Researcher: The target is a cystatin from Colubroidea: IPGGLSPRDVTDPDVQEAAAFAVEKYNAGSKNDYYFKERRVVEAQSQVVSGVKYYLMMELLKTTCKKTVGRPKGYQEIQNCNLPPENQQEEITCRFEVWSRPWLPSTSLTK

The starting nanobody, numbered sequentially along its chain: EVQLVESGGGVVQPGGSLRLSCVASRISLGGYHTAWYRQTPGNQRDWLATITILGRTNYADSVKGRFTVSRDNAKNTVYLQMNSLRPEDTALYYCRDDFYDYWGQGTLVTVSS

Predicted starting complex, target first:
Amino acid sequence: IPGGLSPRDVTDPDVQEAAAFAVEKYNAGSKNDYYFKERRVVEAQSQVVSGVKYYLMMELLKTTCKKTVGRPKGYQEIQNCNLPPENQQEEITCRFEVWSRPWLPSTSLTK
Amino acid sequence: EVQLVESGGGVVQPGGSLRLSCVASRISLGGYHTAWYRQTPGNQRDWLATITILGRTNYADSVKGRFTVSRDNAKNTVYLQMNSLRPEDTALYYCRDDFYDYWGQGTLVTVSS
């Protein structure tokens, strides 16, 4: 039986890696013309399965970086994007499920 | 379309070194997990090393201390530095992108005296 959900420290490097992946997948799937960057991980839980599933609640902020044809920005490039002036900022809260199997080539976003 | 191209394979004597390169088009390798695998005829592909989005590295026990994975974002290239090569390292070496689930066509490494 897979283990139950365990709370995780949001500063844990494994949680931070899962959060980075979630940001990249969110932007790849989003129809918004602008990149959204990570503001913070609000809470994190994990579950031992075949690998580790991370359940993340994250706040994302709309940036001034516009998506262009060609090579998409990766997480670190997205995090370097500037924010608009305070009165124009847009924040969203999202839940992600990220399945990480570092010995296999399949990290995936399940939600 | 996404393409991954491995290079740097060749014939080398035991104890020697090679550096493999994985170059991507139409994706940023600096933004995704990249992993190296190898395969001998009739066997599954064996995972060797991974470099993550945040730059963390992980290695299979069989190559720890001999192989090093690294990334050059300016060249959109991930490298596998292979030192202290042994005959059992003879294989076809692949890079893989975890985000798009794409494989390269492989580069052959032969270690023989």
């Amino acid at each position: 039986i897979p283990g139950g959900l365990s709370p995780r420290d949001v500063t844990d490097p494994d949680v931070q890696e899962a959060a980075a992946f979630a940001v990249e997948k969110y932007n790849a799937g989003s129809k918004n013309d602008y990149y959204f960057k990570e503001r913070r991980v609000v809470e994190a839980q994990s579950q031992v399965v075949s690998g580790v599933k991370y359940y993340l609640m994250m706040e994302l902020l709309k940036t001034t970086c516009k998506k262009t044809v060609g090579r998409p920005k990766g997480y670190q490039e997205i995090q370097n994007c500037n924010l608009p002036p305070e009165n124009q900022q847009e924040e969203i809260t999202c839940r992600f499920e990220v399945w990480s199997r570092p010995w296999l080539p399949s990290t995936s976003l399940t939600k | 379309e996404v393409q991954l191209v491995e290079s740097g394979g060749g014939v080398v004597q035991p104890g020697g070194s090679l550096r493999l390169s994985c170059v991507a088009s139409r994706i940023s390798l600096g933004g995704y997990h990249t992993a190296w695998y190898r395969q001998t005829p009739g066997n599954q592909r064996d995972w060797l090393a991974t470099i993550t989005i945040l730059g963390r590295t992980n290695y299979a026990d069989s190559v720890k201390g001999r192989f090093t994975v690294s990334r050059d974002n300016a060249k959109n290239t991930v490298y596998l530095q292979m030192n202290s090569l042994r005959p059992e390292d003879t294989a076809l070496y692949y890079c893989r992108d975890d985000f798009y689930d794409y494989w390269g066509q492989g580069t052959l490494v032969t270690v023989s005296s």

Modeller: All structures and binding outcomes here are computed, not measured.

Researcher: The first round gives the binder phenylalanine in place of Tyr32, isoleucine in place of Leu54 and methionine in place of Phe99. Is it predicted to outperform the starting baseline?

Modeller: No, it underperforms. In the baseline, Tyr32 and Phe99 rest against target Glu24, while Leu54 lies among target Gln16, Glu17, Ala20 and Tyr75. The variant has no reliable pose, and no single mutation can be blamed.

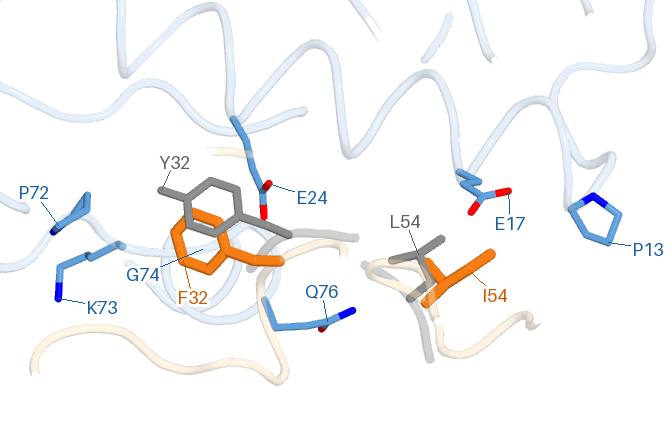
Binder positions 54 (isoleucine) and 32 (phenylalanine) near target Glu17 and Glu24, with old side chains gray, new ones orange and target residues blue. The close-ups each come from a single predicted structure, whose polar contacts are dashed; the text counts only contacts that most of the models share.

Researcher: Is asparagine in place of Thr52, in CDR2, likely to hurt the interaction?

Modeller: Yes, it likely hurts badly. Thr52 touches and hydrogen-bonds to target Glu17. Asparagine could also donate that bond, but no dependable pose emerges, suggesting that polarity alone is not enough here.

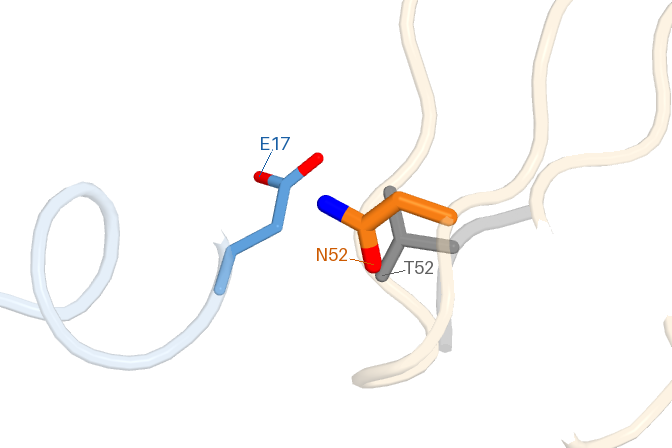
Asparagine in place of binder Thr52, with target Glu17.

Researcher: Does predicted binding rise with asparagine in place of Leu54 in CDR2?

Modeller: No, it falls, and the pose becomes uncertain. Leucine covers target Ala20 and Tyr75, a greasy patch that a polar amide probably suits less well.

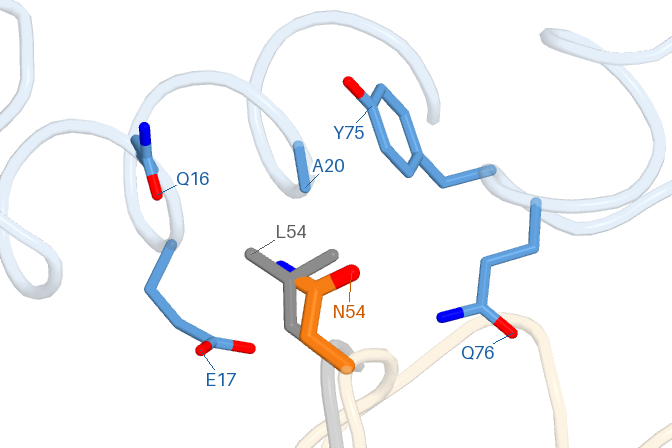
Asparagine in place of binder Leu54, overlaid on the earlier pose, with target Gln16, Glu17, Ala20 and Tyr75.

Researcher: How do histidine in place of Ser28, tyrosine in place of His33 and leucine in place of Asp98 together rank against the baseline?

Modeller: Above it in predicted binding, so they form the new baseline. In CDR1, His28 adds target Gly70 to the existing contact with target Arg71. Tyr33 meets target Phe21 and hydrogen-bonds to target Ser106, where histidine made only glancing contacts. In CDR3, Leu98 trades aspartate's bonds to the target backbone for nonpolar contact with target Pro105. Binder Trp47 and Thr50 also gain bonds to the backbone of target Pro102. The credit belongs to the set.

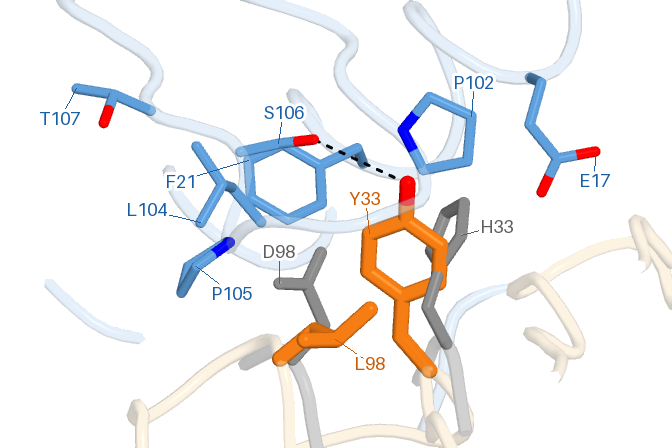
Leucine in place of binder Asp98 and tyrosine in place of His33, with target Phe21, Pro105 and Ser106.

Researcher: Is tyrosine in place of Thr52 predicted to outperform that baseline?

Modeller: Yes, it does, and it is carried forward. The ring still lies against target Glu17, though threonine's hydrogen bond is gone. The backbones of binder Gly55 and Arg56 now bond to that glutamate, while Arg56 gives up some contact with target Pro13 and Asp14. A broad ring may seat CDR2 better than either small polar residue.

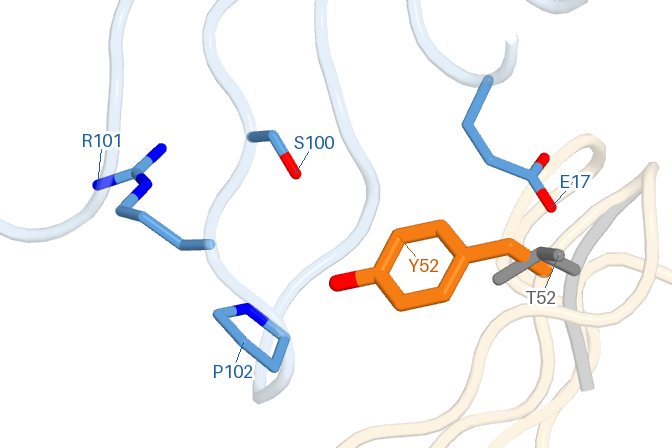
Tyrosine in place of binder Thr52, with target Glu17, Ser100 and Pro102.

Researcher: Is arginine in place of Leu98 likely to hurt?

Modeller: Yes, the predicted loss is large. Leucine sits against target Leu104 and Pro105. Arginine keeps the proline contact and hydrogen-bonds to the backbone of target Arg101, Pro102 and Leu104, but binder Tyr33 loses its packing against target Ser106. The new bonds probably cannot repay the cost of burying a charge in this nonpolar spot.

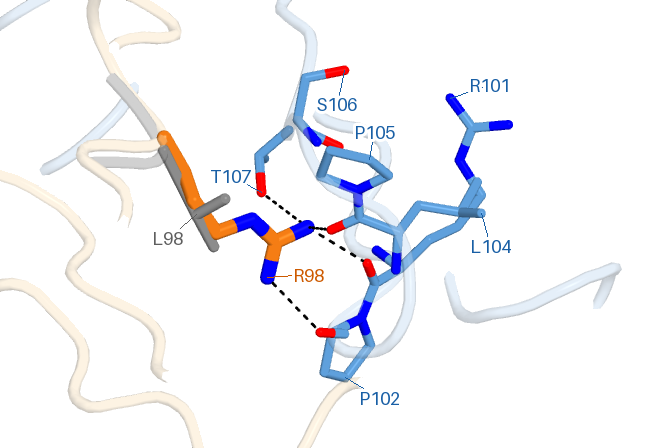
Arginine in place of binder Leu98, with target Arg101, Pro102, Leu104 and Pro105.

Researcher: Does predicted binding rise with serine in place of Gly30, threonine in place of Tyr52 and aspartate in place of Leu98?

Modeller: No, it falls sharply, and the pose shifts. Ser30 bonds to target Lys25 and Thr52 regains its bond to target Glu17, but Asp98 only grazes the target loop that leucine covered. Undoing the earlier changes at 52 and 98 may be the cost, though these mutations cannot be separated.

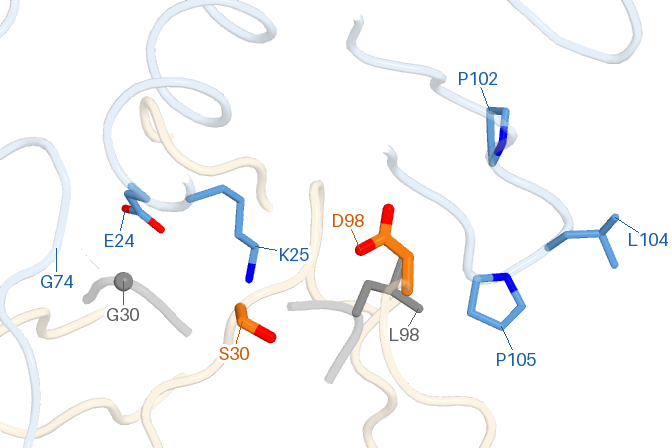
Aspartate in place of binder Leu98 and serine in place of Gly30, with target Lys25, Leu104 and Pro105.

Researcher: How does serine in place of His28 rank?

Modeller: Level with the baseline in predicted binding, so histidine stays. Serine hardly reaches target Arg71, which histidine leans on, so that contact seems to add little. The earlier joint gain probably owes more to Tyr33, Leu98 or both.

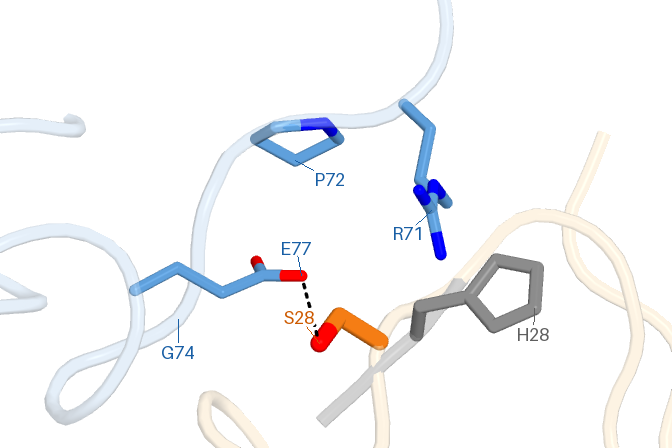
Serine in place of binder His28, with target Arg71 and Glu77.

Researcher: Are arginine in place of Leu29, alanine in place of Thr50 and asparagine in place of Arg56 together predicted to beat the baseline?

Modeller: No, they underperform by a wide margin. Arg29 in CDR1 gains contact with target Gly74. In CDR2, alanine lacks the hydroxyl for bonding to the backbone of target Pro102, and Asn56 bonds to target Glu17 but forfeits the salt bridge with target Asp14. Either loss could matter.

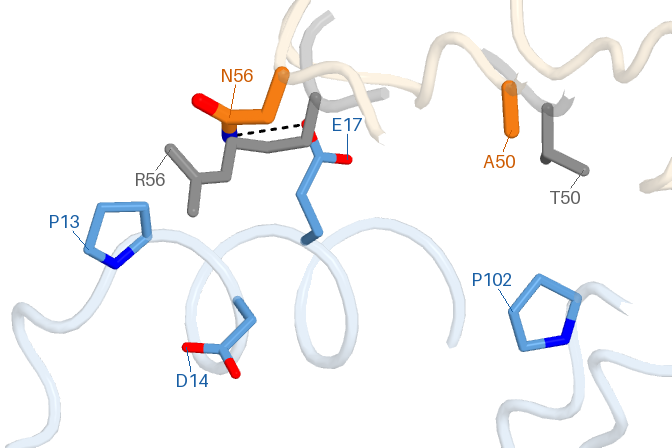
Asparagine in place of binder Arg56 and alanine in place of Thr50, with target Asp14, Glu17 and Pro102.

Researcher: Are histidine in place of Tyr33, tryptophan in place of Tyr52 and tryptophan in place of Leu98 likely to hurt?

Modeller: Yes, they likely do. Both tryptophans extend their contacts to target Pro102, while His33 keeps target Phe21 but loses the bond to target Ser106. That loss or the added bulk could be responsible; touching more of the target does not ensure a gain.

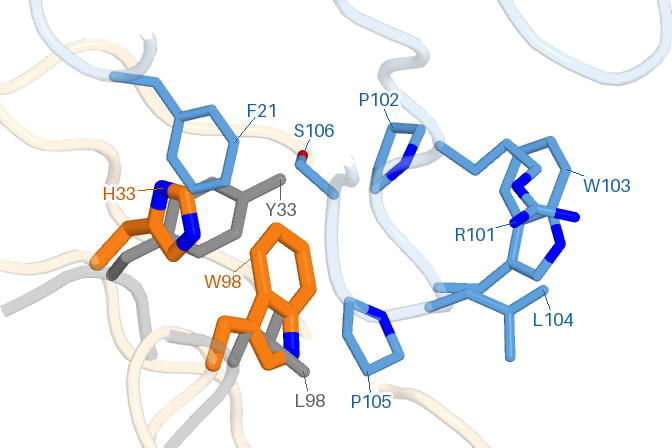
Tryptophan in place of binder Leu98 and histidine in place of Tyr33, with target Phe21, Pro102 and Ser106.

Researcher: Does predicted binding rise with aspartate in place of His28, glutamine in place of Gly30 and valine in place of Ala35, all in CDR1?

Modeller: No, it drops steeply. Asp28 leaves target Arg71 and sits near the like charge of target Glu77. Gln30 and Val35 merely brush the target. Since serine is tolerated at 28, repulsion is a likelier cause than the missing histidine, though the other mutations may contribute.

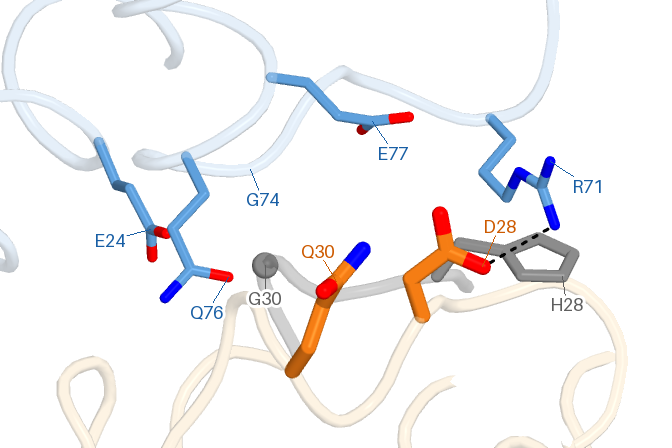
Aspartate in place of binder His28 and glutamine in place of Gly30, with target Arg71, Gln76 and Glu77.

Researcher: How do serine in place of Gly30, histidine in place of Asn58 and glutamate in place of Asp101 rank?

Modeller: Above the baseline in the prediction, and they replace it. Ser30 skims target Gln76, while His58 in CDR2 and Glu101 in CDR3 keep their predecessors' contacts with target Pro102 and Pro105, respectively. Binder Tyr52 gains a hydrogen bond to target Ser100, but binder Phe99 loses its backbone bond to target Lys25. These contacts don't clearly explain the gain.

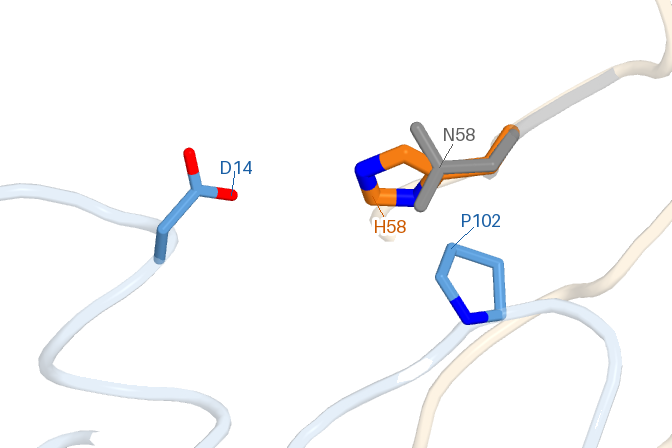
Histidine in place of binder Asn58, with target Asp14 and Pro102.

Researcher: Is leucine in place of Arg26, in CDR1, predicted to do better?

Modeller: No, it performs on par and is not kept. Either side chain only grazes target Arg71, so this position seems peripheral.

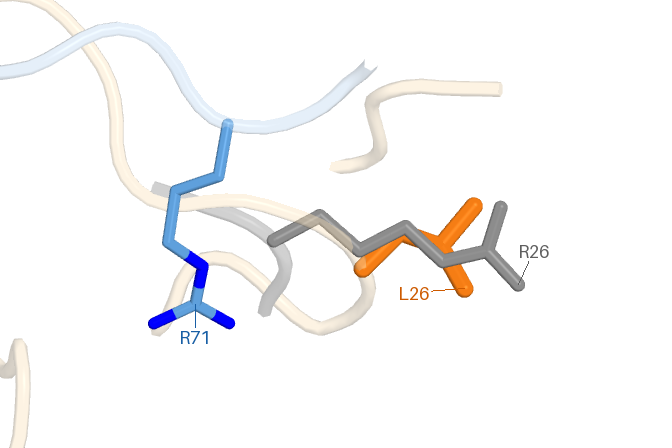
Leucine in place of binder Arg26, with target Arg71.

Researcher: Is leucine in place of His58 likely to hurt?

Modeller: No, the interaction probably stays the same, and histidine remains. Both rest on target Pro102, which suggests that covering the proline takes no special polar group.

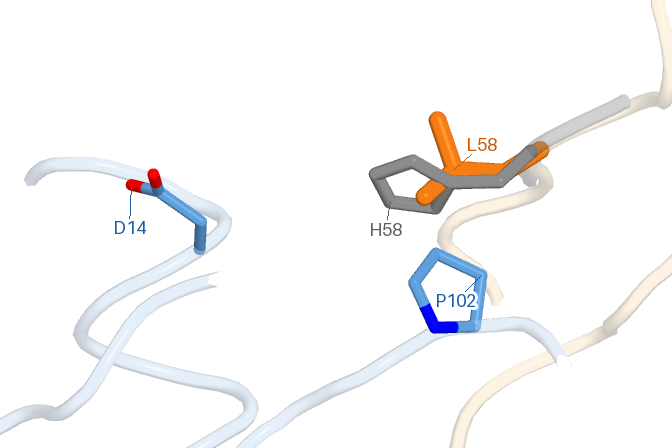
Leucine in place of binder His58, with target Asp14 and Pro102.

Researcher: Does predicted binding rise with tryptophan in place of Tyr33?

Modeller: No, it falls. Tryptophan still touches target Phe21, but tyrosine's bonds to the side chain and backbone of target Ser106 disappear. Binder Ile53 also loses contact with target Glu24. The site appears to want a ring with a hydroxyl at its tip.

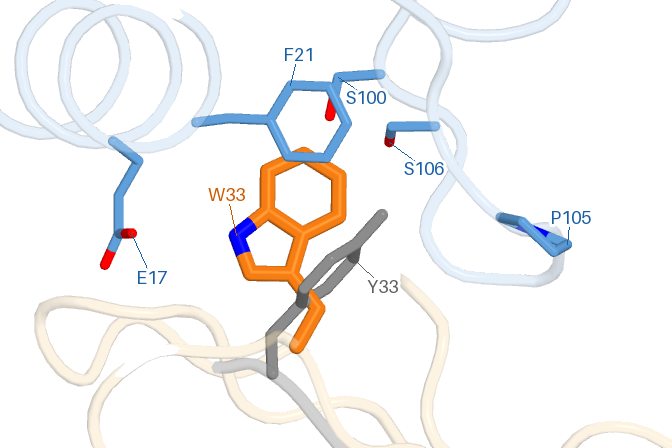
Tryptophan in place of binder Tyr33, with target Phe21 and Ser106.

Researcher: How does tryptophan in place of Leu54 rank?

Modeller: Far below the baseline in predicted binding. It keeps target Gln16, Glu17 and Tyr75 but loses target Ala20. Binder Tyr33 no longer bonds to target Ser106, and binder Ile53 leaves target Glu24. With asparagine also unfavorable, the site probably needs leucine's size as well as its nonpolar character.

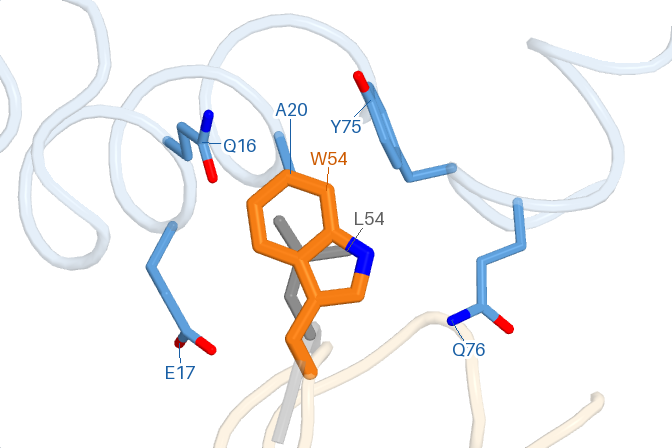
Tryptophan in place of binder Leu54, with target Gln16, Glu17, Ala20 and Tyr75.

Researcher: Are phenylalanine in place of His28, arginine in place of Tyr33 and leucine in place of Phe99 predicted to outperform the baseline?

Modeller: No, they do far worse. Phe28 exchanges a hydrogen bond to target Arg71 for contact with target Glu77. Arg33 keeps target Phe21 without bonding to target Ser106, and Leu99 retains target Phe21 and Lys25 but loses Glu24. The change at 33 fits the tryptophan result, but is not isolated here.

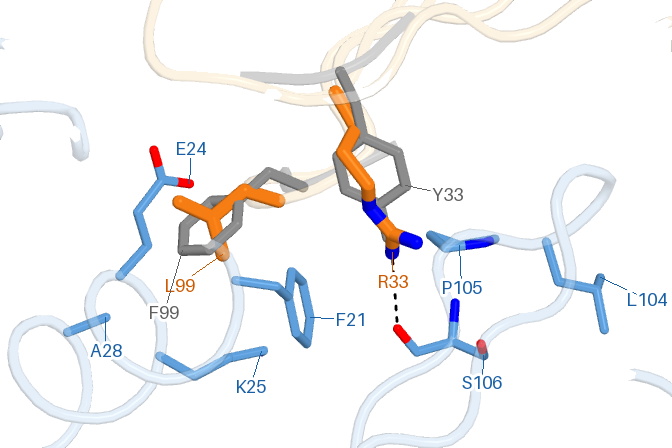
Arginine in place of binder Tyr33 and leucine in place of Phe99, with target Phe21, Glu24, Lys25 and Ser106.

Researcher: Which design is best overall?

Modeller: The baseline carrying His28, Ser30, Tyr33, Tyr52, His58, Leu98 and Glu101. It is predicted to bind far better than the start, with a confidently modelled interface: EVQLVESGGGVVQPGGSLRLSCVASRIHLSGYYTAWYRQTPGNQRDWLATIYILGRTHYADSVKGRFTVSRDNAKNTVYLQMNSLRPEDTALYYCRDLFYEYWGQGTLVTVSS

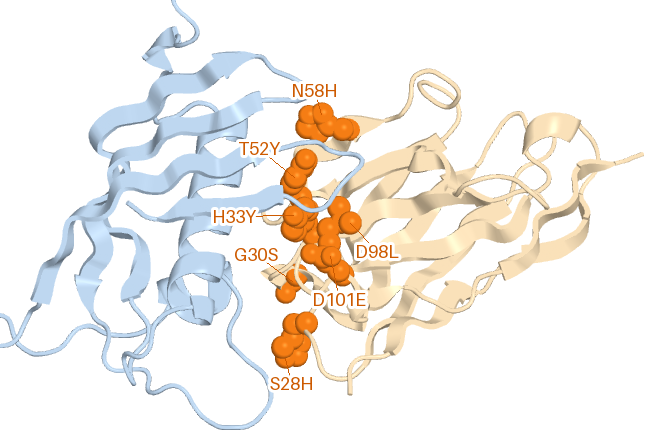
The final complex, with the target pale blue, the binder pale orange and side chains differing from the start as orange spheres.

Researcher: What does this target want from a binder?

Modeller: The predictions favor gripping both the target's helix around Glu17 and Phe21 and its loop around Pro102 and Pro105.

On the helix, they favor tyrosine at binder position 52 and a medium-sized nonpolar leucine at 54, with the CDR2 backbone bonding to target Glu17. Binder Ile53 and Phe99 cover target Phe21, and binder Arg56 pairs with target Asp14, although none is tested alone. Binder Tyr33 links the two regions, with its ring on target Phe21 and its hydroxyl at target Ser106.

On the loop, they favor leucine at binder position 98, supported by bonds from binder Tyr37, Trp47 and Thr50 to the target backbone. Binder positions 26, 28 and 58 allow some variation.

They disfavor asparagine at binder positions 52 or 54, tryptophan at 33 or 54, and arginine at 98. Less certainly, they also argue against aspartate at 98 and an acidic side chain near target Glu77.